Side-chain swaps in a nanobody against ClpS

The target is the Clp protease protein ClpS from the Bacteroidota/Chlorobiota group.

Target sequence: MTQANKPASTEETLELEDVETSASEPWRVILYNDEDHTFEEVIAQLIKAIQCTREKASQLTFEVHHHGSAVVYEGEFDKALRVKAILEEIDLITEIKG

Starting nanobody, numbered sequentially rather than by an antibody scheme: QLQLVESGGGLVQAGGSLRLSCTASGSRYLMGWFRQGPGKEREFVASILSNGGSTYYVDSVKGRFTISRDNAKNTLYLQMNSLKSEDTAVYYCAANRSGSLTSYEHWGKGTRVTVSS

The predicted pose of the binder on its target:
């Protein structure tokens, strides 16, 4: 495959004052606790899914363990879907809320 | 099979400090502290992963309590500073051997902390 995507077209339309247009309704990916995984498995998958530091992934995993759930991503829907799909590769229990 | 023995509890005035210890009979991936105040349900205080790794605290103790562990001695610590009367409780050491996301599997007998005003 050699079709080049059009990578530069997005710069032409950026308005700095509009950076918060999606902030009023951010999509959230919620990760739920379960008994079928270990801390290390969840930490590794979070790093893969949201490309965070190990320290952040550990904090989220603690929150899931002690509170039953955590919001692990907040942002655009397409990214939320991708995060959810990656987390579910190892059968983690997730939900997207608007 | 796993034995957890707490020590270091006692009577202290508000604003004071105490250091709790918990000696485990073997290594554990996840260890933590819980407490139960008079007439209350047992509540989470702090937890720590092996090798002095990531720590996690309930909001009410952040900045005042520090959890740590010495893996060579299989010992868990809780440094409690700026103590308040609401910190009065029996403090329990707890452990999860396998590192699974299940509930803590093992519990100590507890050590009593009383904070006087």

Every structure and every effect on binding here is a computational judgment of a predicted interface, not a measurement.

Problem. The binder's L101 lies against target H37, F39 and H65, and its backbone hydrogen-bonds to N33, H37 and H65. Is the nanobody predicted to bind better with L101I?

Solution. No, worse. The design has no reliable bound pose, so the start remains the parent sequence, on which the next swap is made. Isoleucine is as hydrophobic as leucine but branches closer to the backbone, which may fit this site poorly.

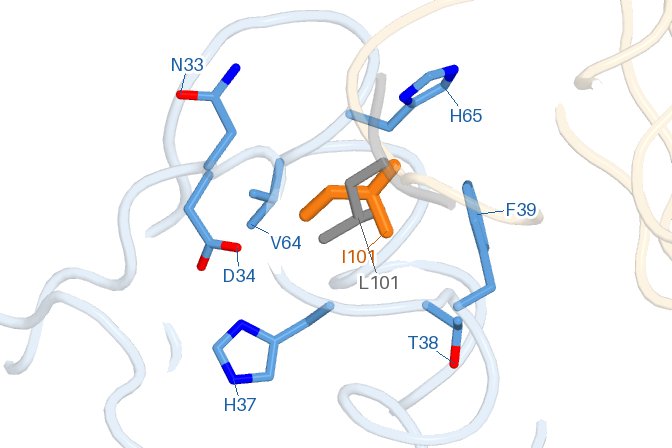
L101I beside target N33, H37, F39 and H65, with the old side chain gray, the new one orange and the target's residues blue. These views use one predicted model apiece and draw its polar contacts as dashes; the text counts only contacts that most of the models share.

Problem. The binder's S103 has no steady contact with the target. What would you expect from S103P?

Solution. Expect much stronger binding, and S103P joins the parent sequence. Proline only grazes target E35, while a backbone hydrogen bond to target H65 passes from binder L101 to T102. With so little direct contact, the ring probably helps by holding the loop in a favorable shape.

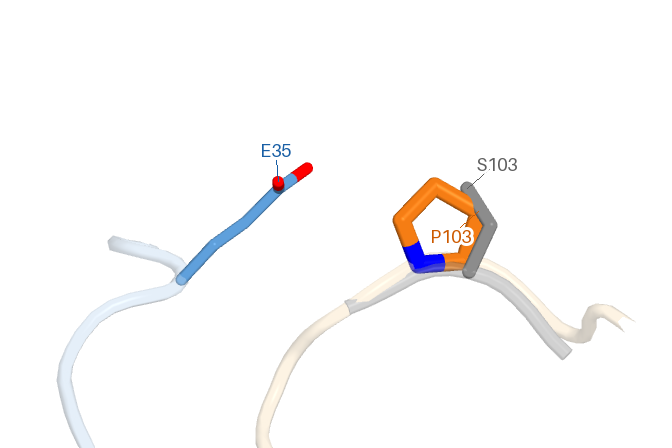
S103P beside target E35.

Problem. The binder's L49 rests against target F39 and F62. Is L49K expected to increase affinity?

Solution. No; a large decrease is expected, and L49 stays. The design cannot be placed on the target with confidence. A charged lysine is probably a poor partner for the aromatic rings that leucine covers.

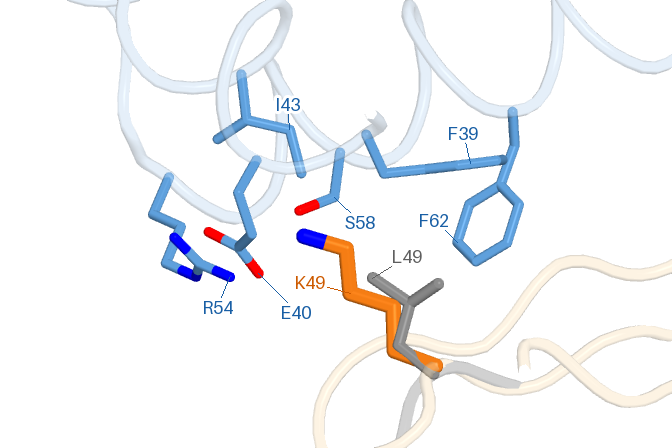
L49K laid onto the earlier design's pose, near target F39, I43 and F62.

Problem. The binder's S54 hydrogen-bonds to target S58. Where does S54I stand relative to the parent sequence in predicted binding?

Solution. Far behind, so it is dropped. Isoleucine touches target R54 and S58 but has no hydroxyl for the hydrogen bond. This polar patch seems to prefer a polar partner.

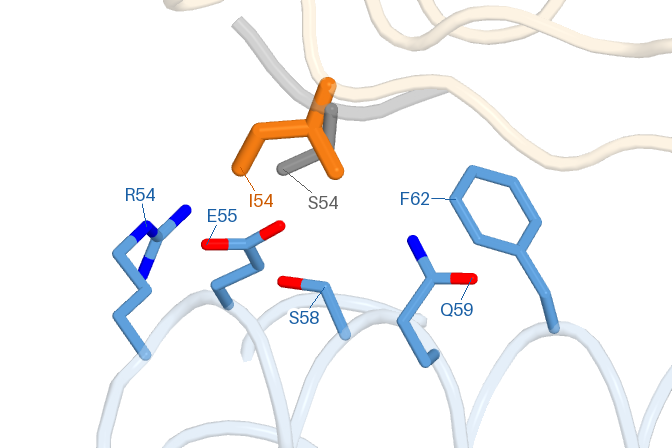
S54I beside target R54, S58 and F62.

Problem. The binder's L101 sits among target H37, T38, F39 and H65. If the parent sequence acquires L101G, which way does modelled binding move?

Solution. Sharply downward, and leucine stays. No dependable pose emerges. Glycine removes the side chain and loosens the backbone, so it probably both empties the site and unsettles the loop.

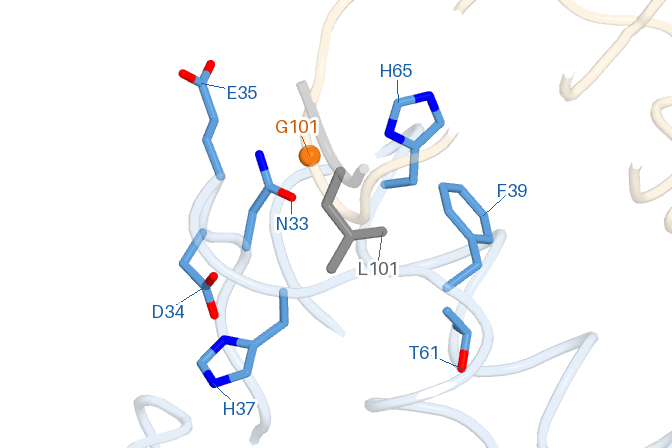
L101G beside target N33, H37, F39 and H65.

Problem. The binder's Y56 lies against target F62 and H66 and hydrogen-bonds to H67. Is predicted binding lower or higher after Y56I?

Solution. Much lower, so Y56 stays. The bound position becomes uncertain. Isoleucine likely lacks the reach and flat face to cover this helix, and its side chain cannot form a hydrogen bond.

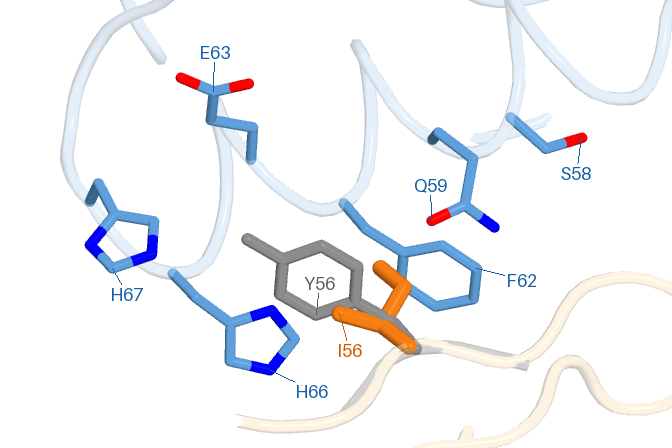
Y56I laid onto the earlier design's pose, near target F62, H66 and H67.

Problem. The backbone of binder T55 hydrogen-bonds to target Q59, while binder Y56 meets target F62, H66 and H67. Is the nanobody predicted to bind better with T55V/Y56K?

Solution. No, far worse, and neither swap is kept. Again there is no trustworthy pose. Losing the tyrosine ring would fit the Y56I result, but this design cannot separate that from any effect of T55V.

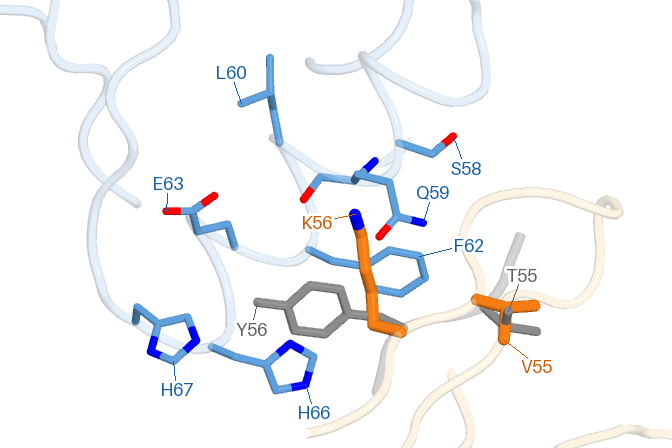
T55V/Y56K laid onto the earlier design's pose, near target Q59, F62, H66 and H67.

Problem. The binder's G99 forms a backbone-to-backbone hydrogen bond with target F39. What would you expect from G99E?

Solution. Expect stronger binding, and G99E is carried forward. The backbone bond persists and binder L101 now reaches target V42, while binder Y29 loses its contacts with target F39 and E40. The loop may seat differently, but the glutamate gains no contact of its own that explains the improvement.

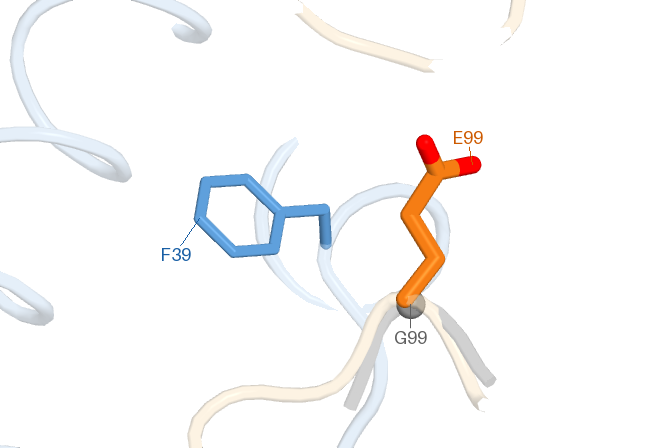
G99E beside target F39.

Problem. The binder's L101 now nestles among target N33, T38, F39, V42 and H65. Is L101F expected to increase affinity?

Solution. No; a large decrease is expected, and leucine stays. Phenylalanine reaches further, to target D34, T61 and V64. However, binder Y56 loses contact with target H66, and binder T102 and Y104 lose their hold on target H65. The ring may be bulky enough to displace its neighbors, so touching more of the target need not mean a better fit.

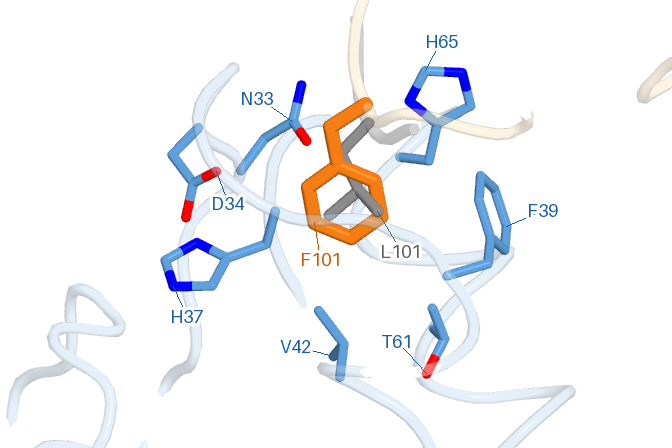
L101F beside target D34, F39, V42, T61 and H65.

Problem. The binder's N51 makes no lasting contact with the target. Where does N51D stand against the parent sequence in predicted binding?

Solution. About level, and it is not adopted. Aspartate forms a salt bridge with target R54, but binder S54 loses its hydrogen bond to target S58. The gain and loss may cancel.

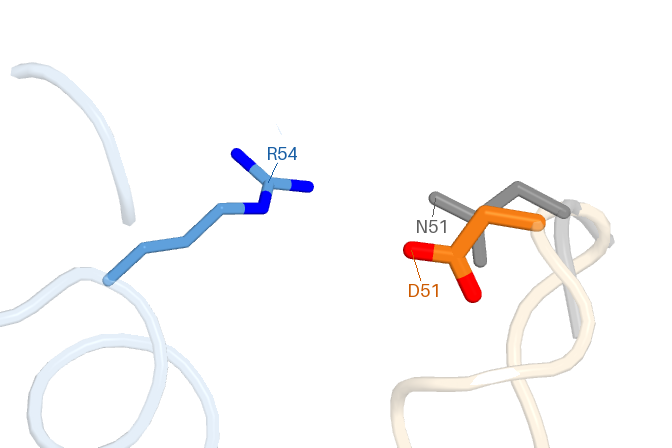
N51D beside target R54.

Problem. The binder's Y104 leans on target H65 and H66 and hydrogen-bonds to H66. If the parent sequence acquires Y104R, which way does modelled binding move?

Solution. Steeply downward, so Y104 stays. The design finds no convincing pose. A flexible, positively charged arginine probably cannot replace an aromatic ring against these histidines.

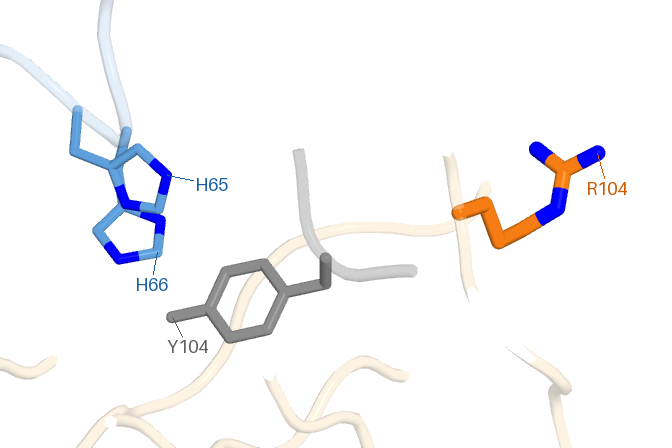
Y104R laid onto the earlier design's pose, near target H65 and H66.

Problem. The binder's T102 touches target E35, and its backbone hydrogen-bonds to target H65. Is predicted binding lower or higher after T102D?

Solution. Much lower, and threonine stays. The backbone bond survives, but aspartate puts a negative charge close to target E35, and repulsion is the likely cost. Binder S54 also loses its bond to target S58. New contacts from binder Y29 to target F39 and E40, and from binder P103 to E35, do not compensate.

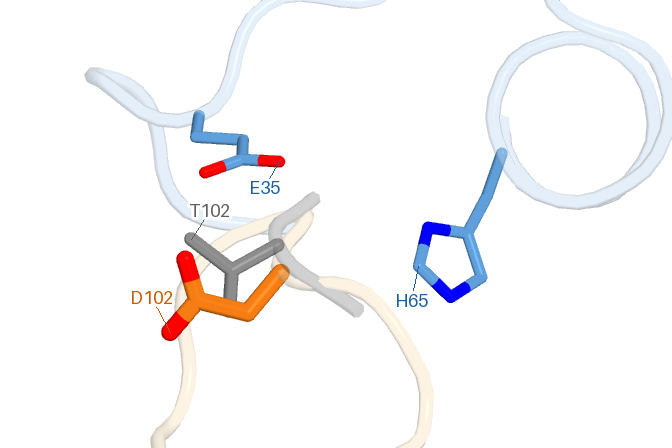
T102D beside target E35 and H65.

Problem. The binder's L101 fills the site around target F39, V42 and H65, and its neighbor T102 touches target E35. Is the nanobody predicted to bind better with L101M/T102S?

Solution. No, about the same, so the parent sequence is unchanged. Methionine keeps leucine's contacts and extends to target T61 and V64, while serine retains the E35 contact and the backbone bond to H65. A flexible hydrophobic chain may adapt where phenylalanine cannot, although the two swaps could also offset each other.

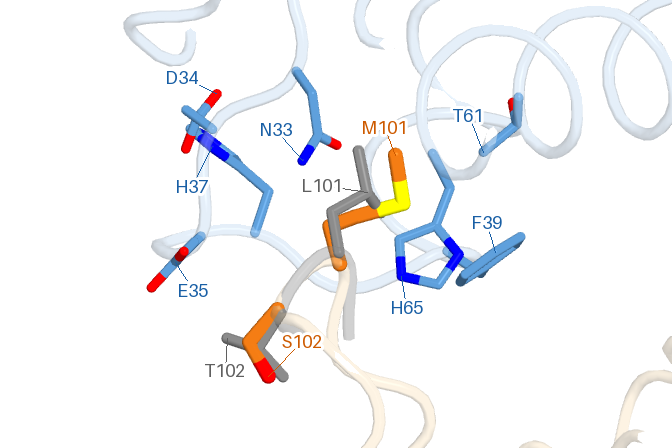
L101M/T102S beside target E35, F39, T61 and H65.

Problem. Besides its side-chain contacts, binder L101 makes backbone hydrogen bonds to target N33 and H37. What would you expect from L101S?

Solution. Expect much weaker binding, and leucine stays. No reliable pose is found. Serine could in principle make the same backbone bonds, so the result suggests, as with glycine, that this site needs hydrophobic bulk.

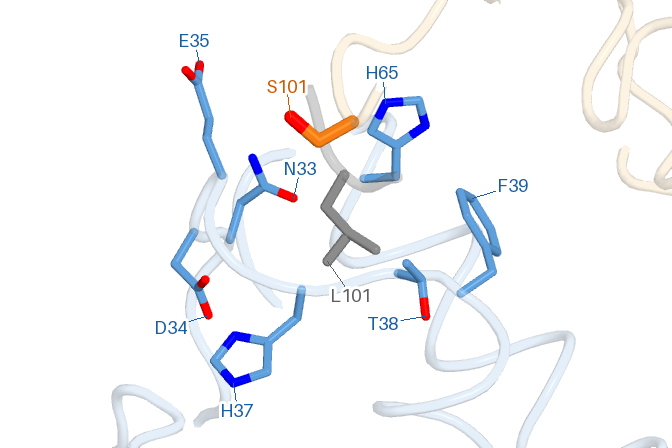
L101S laid onto the earlier design's pose, near target N33, H37, F39 and H65.

Problem. The binder's G53 has no steady target contact, while its S54 hydrogen-bonds to target S58 and touches F62. Is G53I/S54E expected to increase affinity?

Solution. Yes, an increase is expected, and both swaps enter the parent sequence. Binder E54 lies along target R54 and S58 and forms a salt bridge with the arginine, whereas binder I53 finds no regular partner. The charge pairing is a plausible reason, but neither swap is tested alone.

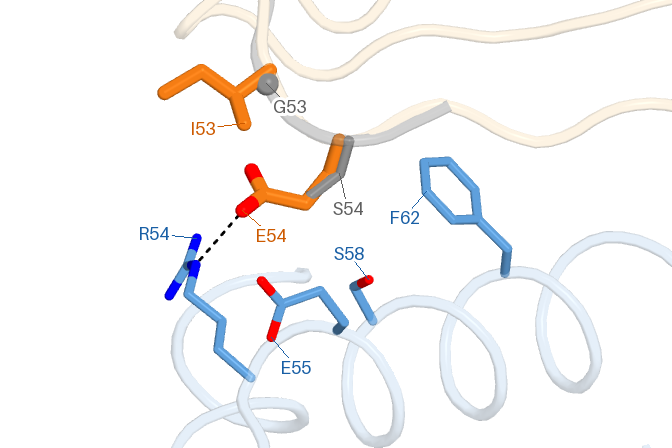
G53I/S54E beside target R54, E55, S58 and F62.

Problem. The binder's L49 covers target F39 and F62, and its L101 meets target N33, T38, F39, V42 and H65. Where does L49F/L101M stand against the parent sequence in predicted binding?

Solution. Far behind, and both leucines stay. Binder F49 adds contact with target I43, and binder M101 reaches target T61 and V64 but leaves T38. Binder E54 shifts its packing from target R54 to F62. Since methionine is tolerated alongside T102S, crowding by F49 is the likelier cause, though it is not isolated.

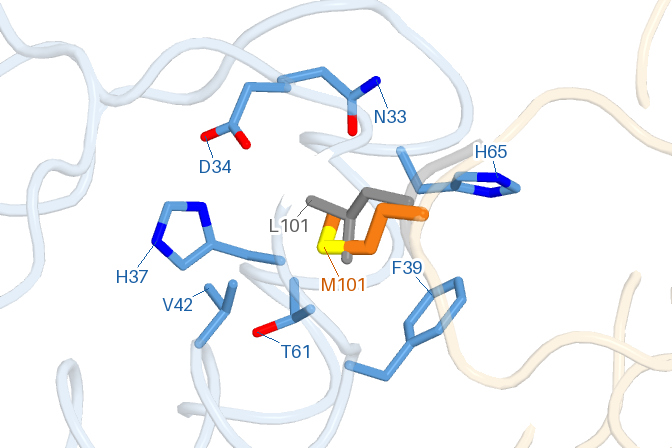
L101M beside target F39, V42, T61 and H65.

Problem. The binder's L30 rests on target F39, and its S100 only brushes target H37, T38, F39 and H65. If the parent sequence acquires L30H/S100T, which way does modelled binding move?

Solution. Far downward, so neither swap is kept. Histidine still meets target F39, and threonine settles against target H37 and T38. Target H66 trades its hydrogen bond with binder Y104 for one with binder S47, and binder E54 comes near the like-charged target E40. These shifts, or a more polar neighbor for F39, may explain the loss, but neither swap can be singled out.

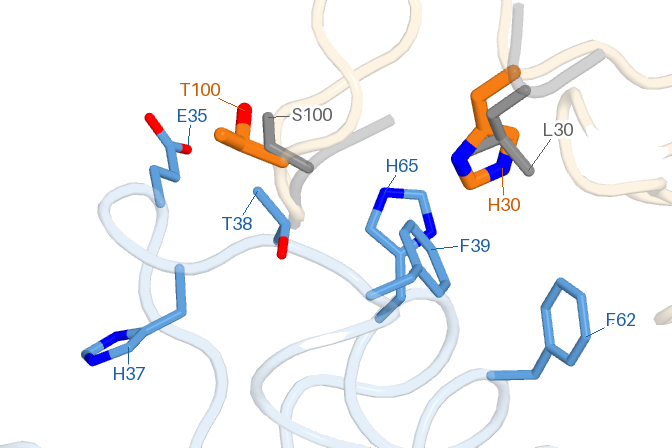
L30H/S100T beside target H37, T38, F39 and H65.

Problem. The binder's Y56 spans target F62, E63, H66 and H67, and its Y104 meets target H65 and H66. Is predicted binding lower or higher after Y56F/Y104K?

Solution. Much lower, and both tyrosines stay. The pose is too uncertain to assign contacts. Phenylalanine lacks the hydroxyl that likely bonds to target H67, and lysine replaces a ring with a positive charge, as Y104R does. Either change or both could be responsible.

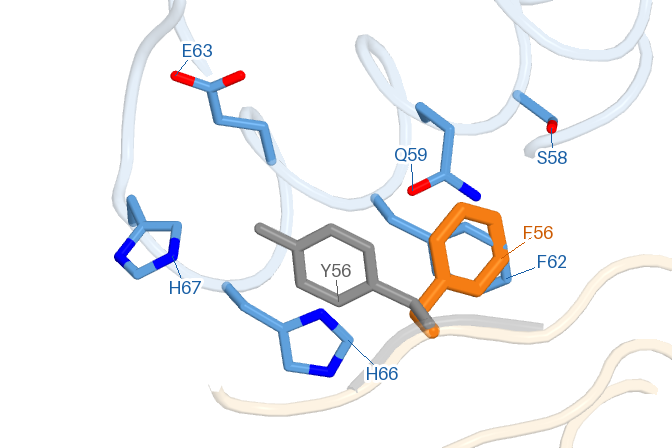
Y56F laid onto the earlier design's pose, near target F62, E63, H66 and H67.

The best design overall carries G53I/S54E/G99E/S103P. It has a confidently modelled interface and is predicted to bind far better than the start.

Final sequence: QLQLVESGGGLVQAGGSLRLSCTASGSRYLMGWFRQGPGKEREFVASILSNGIETYYVDSVKGRFTISRDNAKNTLYLQMNSLKSEDTAVYYCAANRSESLTPYEHWGKGTRVTVSS

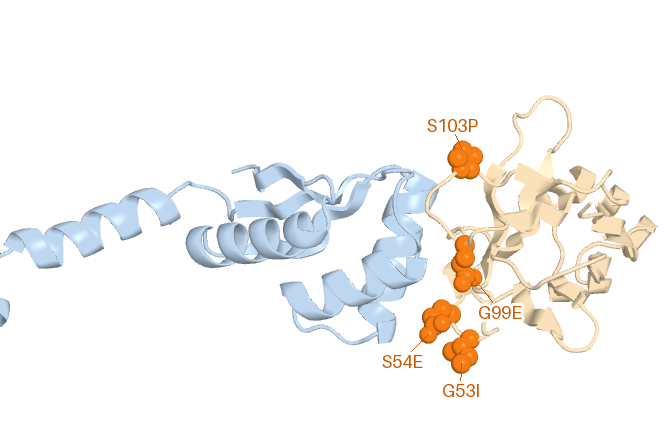
The whole final complex, with the target pale blue, the binder pale orange and the side chains that differ from the start as orange spheres.

The predictions favor a binder that surrounds target F39 with medium-sized hydrophobic side chains, here L30, L49 and L101. Binder position 101 is demanding: leucine suits it and methionine appears tolerable, while isoleucine fares worse and glycine, serine and phenylalanine far worse. Its loop also makes backbone hydrogen bonds to target N33, H37, F39 and H65. That loop benefits from proline at 103, probably through shape, and from glutamate at 99, even though E99 ends up near target E40.

Along the target helix from F62 to H67, the predictions favor tyrosines at binder positions 56 and 104, which offer both a ring and a hydrogen bond. Near target R54 and S58 they favor a polar residue at binder position 54, with glutamate, tested together with I53, doing best. They argue against positive charge at binder positions 49 and 104, negative charge at 102 beside target E35, loss of the ring at 56, and probably extra bulk at 49.